The binder covers a patch of the YjbR protein where a tryptophan-bearing loop adjoins arginine-rich strands and a stretch of helix, bringing aromatic, polar and charged groups close together.

Target sequence: MTSPGDVPSELLDRLRPICLALPEAYEEPAWVGVRWRIRQRTFAHVLTVDPDHQMAYARAAGTDEPVCVLTFRSPVDEVHALVAQGDPFFKPDWGADVLGMVVEEATDWDEVGELLTESYCLLAPKKLMAQVAAPAEQPAPGRPARA

Starting design, a helical minibinder of 75 residues: EKEFYRKLLKYVEERDIEKAYNAFKDYFSPKTFKEFLRRNGYTDKQYNEMFNILNFGDDEQIFDVFRIVVKLLAQ

Predicted complex (target, then binder):
Amino acid sequence: MTSPGDVPSELLDRLRPICLALPEAYEEPAWVGVRWRIRQRTFAHVLTVDPDHQMAYARAAGTDEPVCVLTFRSPVDEVHALVAQGDPFFKPDWGADVLGMVVEEATDWDEVGELLTESYCLLAPKKLMAQVAAPAEQPAPGRPARA
Amino acid sequence: EKEFYRKLLKYVEERDIEKAYNAFKDYFSPKTFKEFLRRNGYTDKQYNEMFNILNFGDDEQIFDVFRIVVKLLAQ
């Protein structure tokens, strides 16, 4: 099956290992693009934004051309901090705990992995969170035994 | 439109999210849904909210959007 919303396969090849490594996470097509869920709640969604139809995303991304946008959940304080950093982050105009990020081949995929793991942990039962590596923000996380 | 209305109403009443979602996707593109909402007095901000619910929301939030659509089609 082709990916909905014309998300480049290169980006999906980056996102799938991150999202599907999380316990009980699953992928499904969204109305536009692809989303990843835990227990019927969405922790990540990626789409190619058509500026003419998703004006809020296009305005935040500052472009006339189609871009790929990843949206995910983050604690509100972190949303404010990441939005203050600027590109590639932007604040969608819904959900106080929802953050957007323009993604491309050169994106820092280790950072994406950390952000999406945190998004998942906002939704997941505590037992499943215990199976996940600690977020990088914790004091003295284990040295990178990451893939 | 009448066939889509009948299907969407049925699947919403049955709480069959997968069939309701597929019927919705088969009938509406983002462009045509935006135009549909505008014709029914909804703002582009309201369209943006529904767009995000349909892609990112929990199933109950998605059903709430489908109920709005069913009501608008029934007029």

All structures here are predicted, and all outcomes are computed from their interfaces rather than measured. Each round mutates the baseline, meaning the best design so far. Residues belong to the binder unless marked as the target's.

Round 1 makes K25L+F56D+D59T. K25 lies against target W31, F56 covers strand residues including target H45 and T71, and D59 forms a salt bridge with target R37. Computed binding goes down sharply. The model finds no reliable placement for the binder, so lost aromatic packing and charge pairing are only plausible causes.

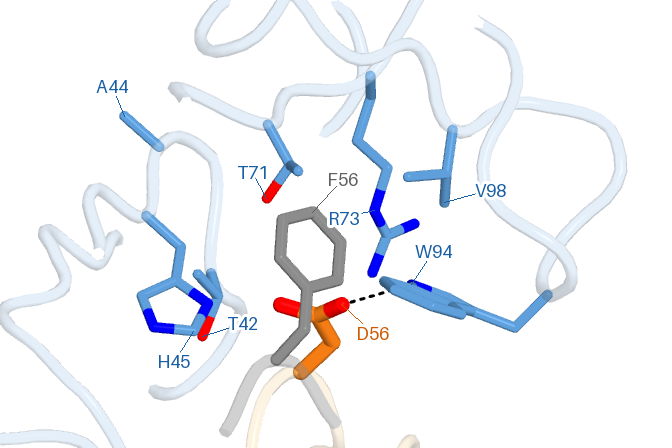
F56D beside target H45, T71 and R73, with the old side chain gray, the new one orange and target residues blue. Here and below, any dashes link polar atoms that lie close in one sampled model; the discussion ignores those that don't recur across predictions.

Round 2, F51W+L54Y+F56W, enlarges F56 on the target's strands along with F51 and L54, which both touch target W31. By the model, this variant is far less likely to bind. Its position is uncertain, but the larger rings may crowd the interface.

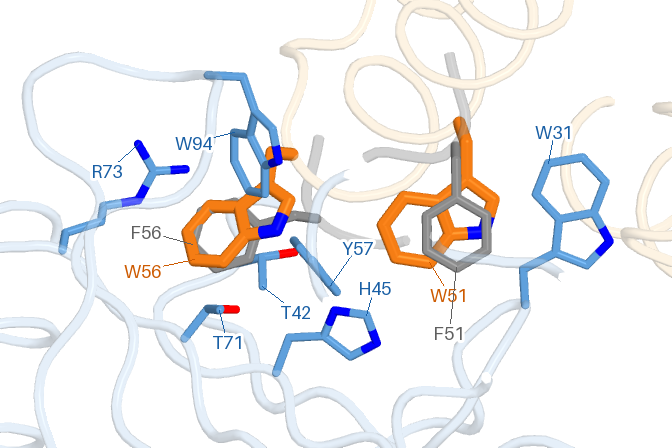
F56W and F51W near target W31, H45 and W94.

In round 3, Y21M+P30V+N55W replaces P30, which rests on target W31, and Y21 and N55, which hydrogen-bond to that loop's backbone. The combination is expected to reduce affinity greatly. No dependable complex emerges, perhaps because methionine and tryptophan cannot reproduce those bonds.

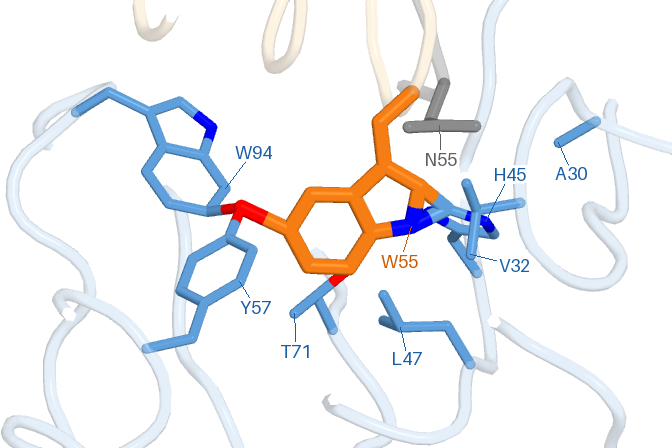
N55W among target A30, V32 and H45.

Round 4 tries F28I+F33Y+D44N+F51Y. The F28 backbone and F33 ring meet target W31, F51 touches target W31, V32, L47 and Q54, and D44 has no steady partner. Computed binding falls steeply. Most contacts persist, but Y51 loses target L47. Added hydroxyls may suit this nonpolar patch poorly, though no mutation is isolated.

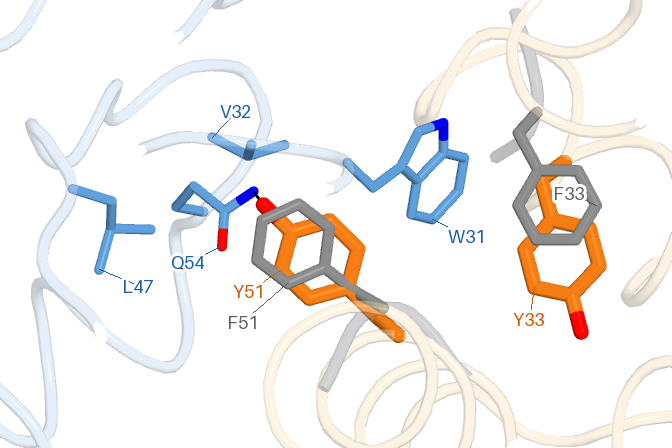
F51Y and F33Y with target W31, V32, L47 and Q54.

Round 5, K25W+P30V+F33Y, changes side chains that surround target W31. The model rates binding much less likely. The replacements still touch that tryptophan, and W25 also reaches target M1 and A30, but Y21 loses its packing and hydrogen bond on the loop. The new indole may displace it.

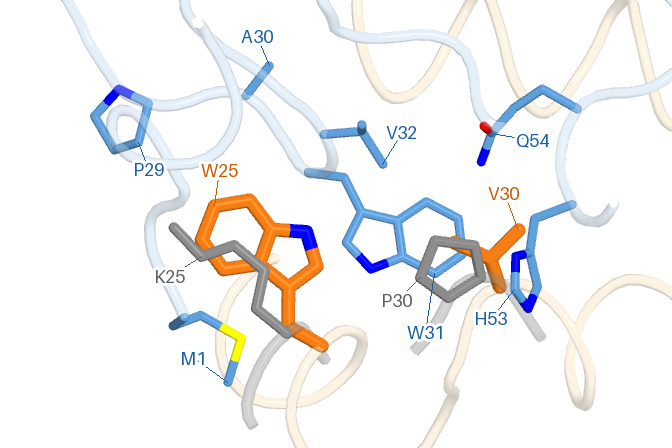
K25W and P30V around target M1, A30 and W31.

Round 6 introduces Y47N+N55V+G57I. Y47 grazes target H53, N55 bonds to the backbone of target W31 and V32, and the G57 backbone bonds to target R37. A large reduction in affinity is expected. Those hydrogen bonds disappear, probably because valine lacks an amide and isoleucine restricts the turn that glycine allows.

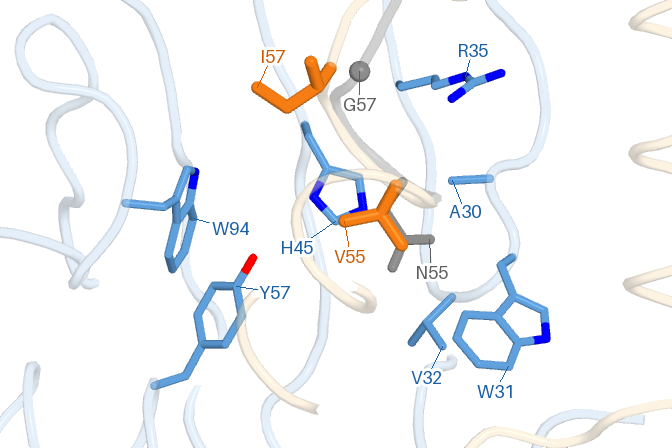
N55V and G57I near target W31, V32 and W94.

Round 7 brings Y21W+P30K+D58H. Y21 bonds to target W31 and R35, P30 touches target W31, and D58 pairs with target R41 and R73. Computed binding goes down. K30 adds contact with target V32 and H58 bonds to target T42 and R73, but these gains apparently cannot offset losing the tyrosine's hydrogen bonds and the aspartate's salt bridges.

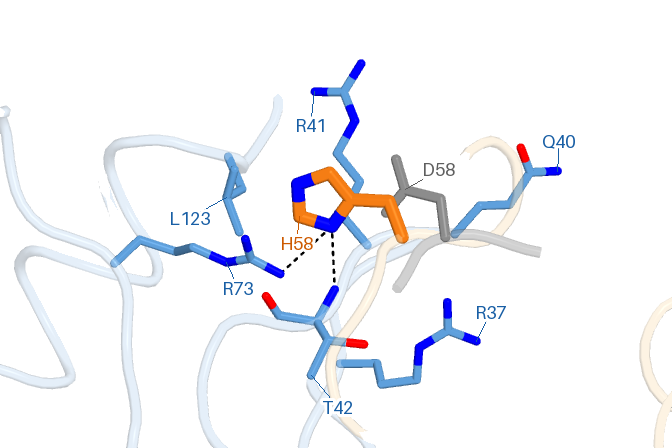
D58H beside target R41, T42 and R73.

Round 8 tests F24L+F28L+K31R+N55D. F24, F28 and N55 engage the target's W31 loop, while K31 brushes target H53. Binding becomes far less likely in the model. D55 keeps the side-chain bonds to the loop and R31 settles against target H53, but the backbone bonds from position 28 to target W31, 55 to target R35 and 56 to target T42 vanish. Smaller side chains and a partly buried charge may unsettle the fit.

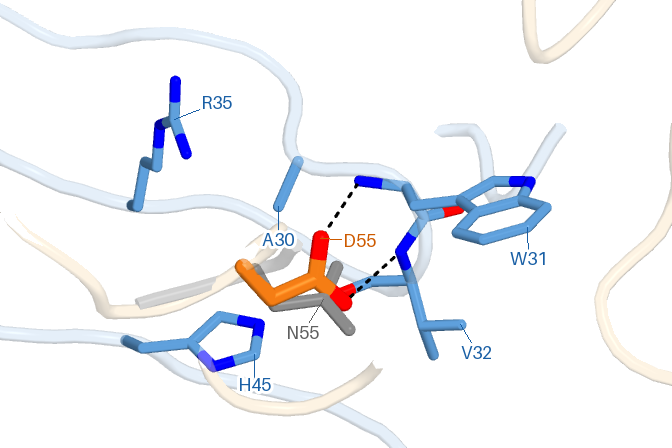
N55D with target W31, V32, R35 and H45.

In round 9, F24V+S29D+Y47H alters F24, which lies on target W31, and S29 and Y47, which skim target W31 and H53 respectively. This is expected to reduce affinity. V24 and H47 make no lasting contact, and F28 trades its hydrogen bond to target W31 for packing. Valine is probably too short to enclose that ring.

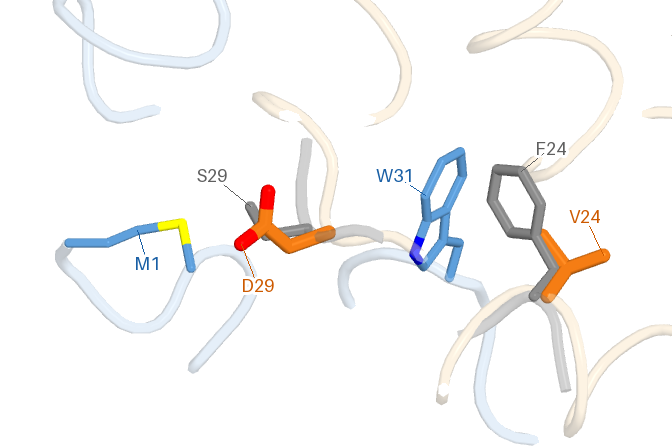
S29D and F24V near target M1 and W31.

Round 10 combines Y21L+F28I+S29L+I62F. Y21 bonds to target W31 and R35, the F28 backbone bonds to target W31, and S29 and I62 make only glancing contacts. Computed binding drops a long way. I28 retains its bond and F62 reaches target R37, but L21 scarcely meets the target, again suggesting that the tyrosine matters.

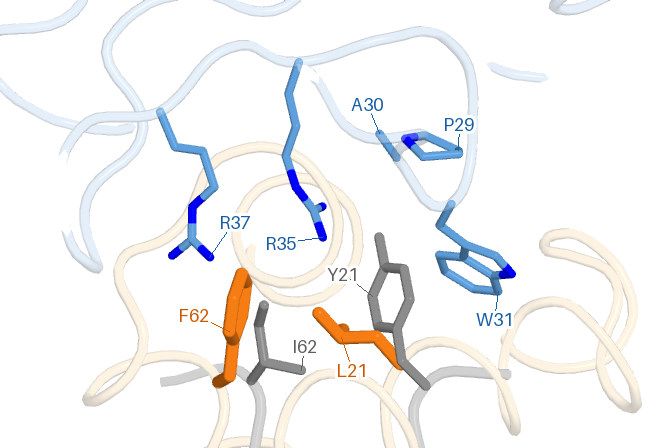
Y21L and I62F beside target W31, R35 and R37.

Round 11 makes Y47R+F51N+N55A. Y47 sits at the rim by target H53, while F51 and N55 hold target W31 and V32. The model predicts greatly reduced affinity. N51 hydrogen-bonds to target W31 but loses the wider packing, and A55 keeps only a backbone bond to target R35. The smaller residues likely leave the center underfilled.

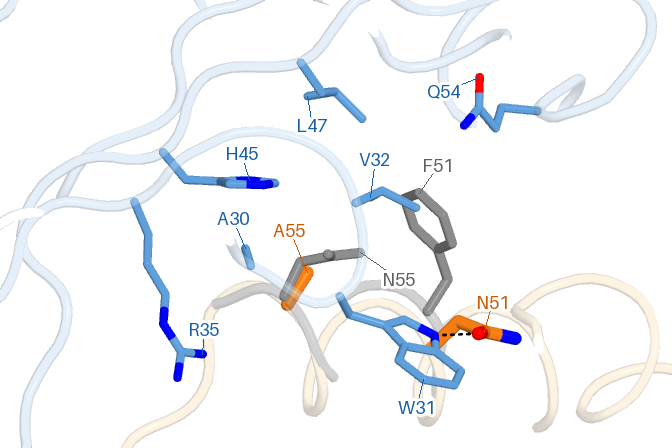
N55A and F51N among target W31, V32, R35 and L47.

Round 12 is K31I+K45H+D59H. The lysines lightly touch target H53 and D93 respectively, and D59 pairs with target R37. Computed binding goes down heavily. I31 leans on target H53, while H59 exchanges the salt bridge for a hydrogen bond and packing. The arginine may prefer a negative partner.

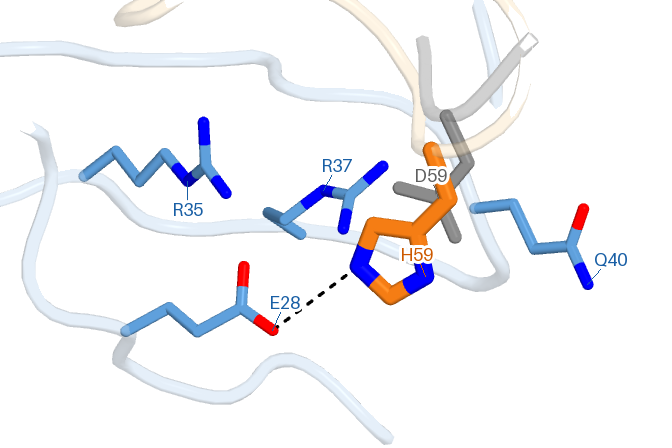
D59H near target R35, R37 and Q40.

Round 13 applies N52S+L54Y+D59N. N52 bonds to target Y57, L54 rests on target W31, and D59 pairs with target R37. By the model, binding is much less likely. N59 bonds to target R37 and Q40 without a charge, S52 loses target Y57, and Y54 keeps its contacts while Y21 loses target R35. Weaker polar anchoring is a possible cause, and the starting design remains the baseline.

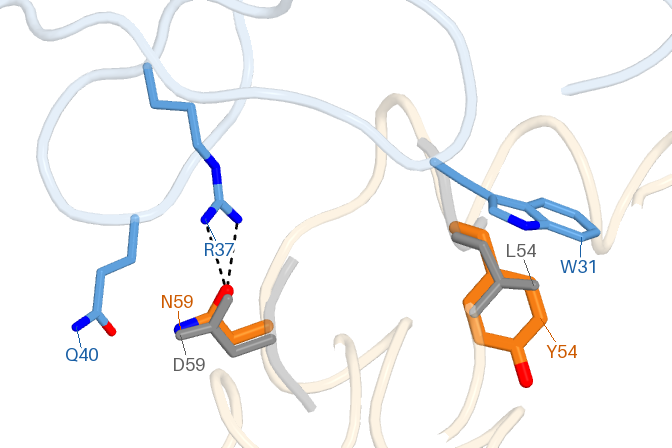
D59N and L54Y with target W31, R37 and Q40.

Round 14 introduces Y5R+T43S+N48E+N52V. Y5 and T43 have no steady target contact, N48 grazes target A56, and N52 meets target Y57 and W94. The set is expected to enhance affinity, and all four mutations enter the baseline. E48 lies along target M55 and A56 and forms a salt bridge with target R59, while V52 nestles against target Y57 and W94. Charge pairing and nonpolar packing may both contribute.

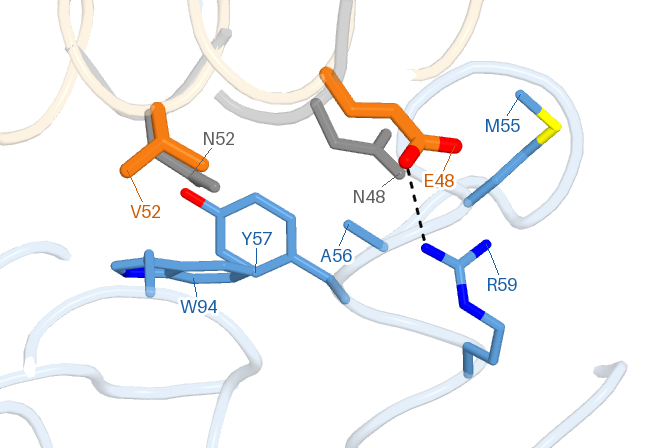
N48E and N52V beside target M55, Y57, R59 and W94.

Round 15 adds E49A+F56E+K71E to this baseline. F56 covers the target's strands around H45 and T71, whereas E49 and K71 lack steady partners. Computed binding goes down. E56 hydrogen-bonds to target H45, Y57, T71 and W94 but gives up much of the ring's packing. The contacts do not show whether this trade or the other mutations are responsible.

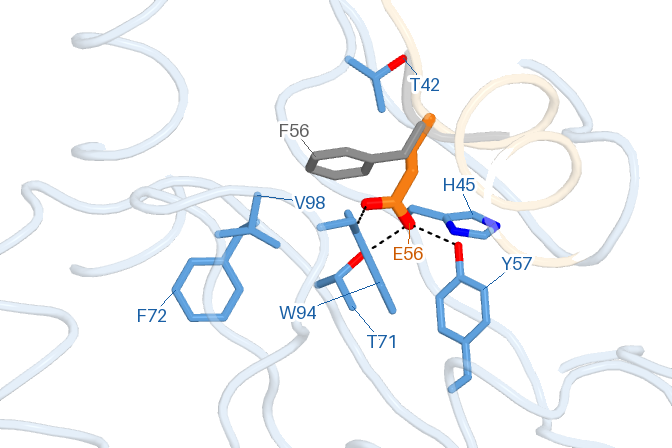
F56E among target H45, Y57, T71 and W94.

Round 16 tries D26E+K31R+F56E. D26 has no regular target contact, K31 skims target H53, and F56 occupies its strand site. The variant is less likely to bind, by the model. E56 forms the same polar network, and neither E26 nor R31 holds the target, leaving the cause unclear.

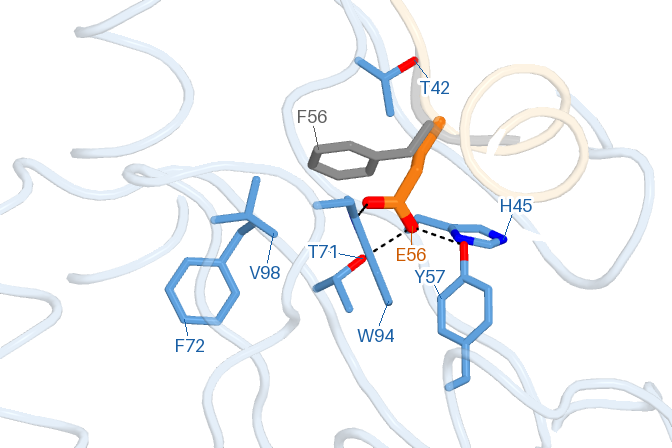
F56E with target T42, H45, Y57 and W94.

Round 17 tries K31R+F56E+F66L. K31 and F56 start with the same contacts as before, and F66 has no steady target partner. Computed binding goes up, and these mutations join the baseline. E56 again bonds to target H45, Y57, T71 and W94, while R31 and P30 now press against target H53, and K34 against target M55. This variant differs from round 16 only by keeping D26 and carrying L66. Neither contacts the target, so the effect is presumably indirect, perhaps through helix packing, and F56E alone cannot take the credit.

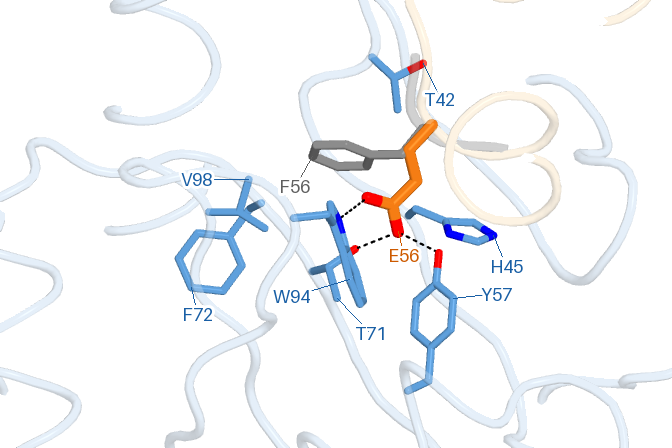
F56E facing target H45, Y57, T71 and W94.

The best design overall is that of round 17, which carries Y5R+K31R+T43S+N48E+N52V+F56E+F66L and has far better computed binding than the start.

Final sequence: EKEFRRKLLKYVEERDIEKAYNAFKDYFSPRTFKEFLRRNGYSDKQYEEMFVILNEGDDEQIFDVLRIVVKLLAQ

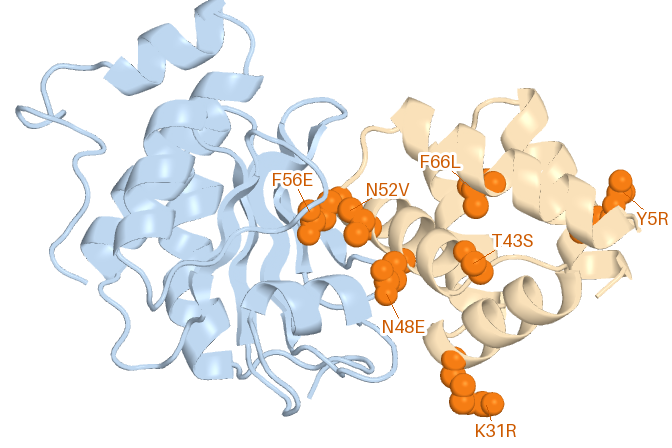
The final complex, with the target pale blue, the binder pale orange and side chains that differ from the start as orange spheres.

The predictions favor a binder that encloses target W31 with F24, K25, P30, F33, F51 and L54, and secures that loop's backbone through the Y21 hydroxyl and N55 amide. They also favor acidic side chains at 48, 58 and 59, opposite target R59, R41 and R37 respectively, along with a compact nonpolar residue at 52 and glycine at 57. Position 56 can offer phenylalanine for packing or, in a suitable background, glutamate for hydrogen bonding.

Because the mutations come in groups, each preference is an inference. Taken together, the predictions advise against enlarging or shrinking the side chains around target W31, replacing Y21 or N55, and neutralizing the acids that face the target's arginines.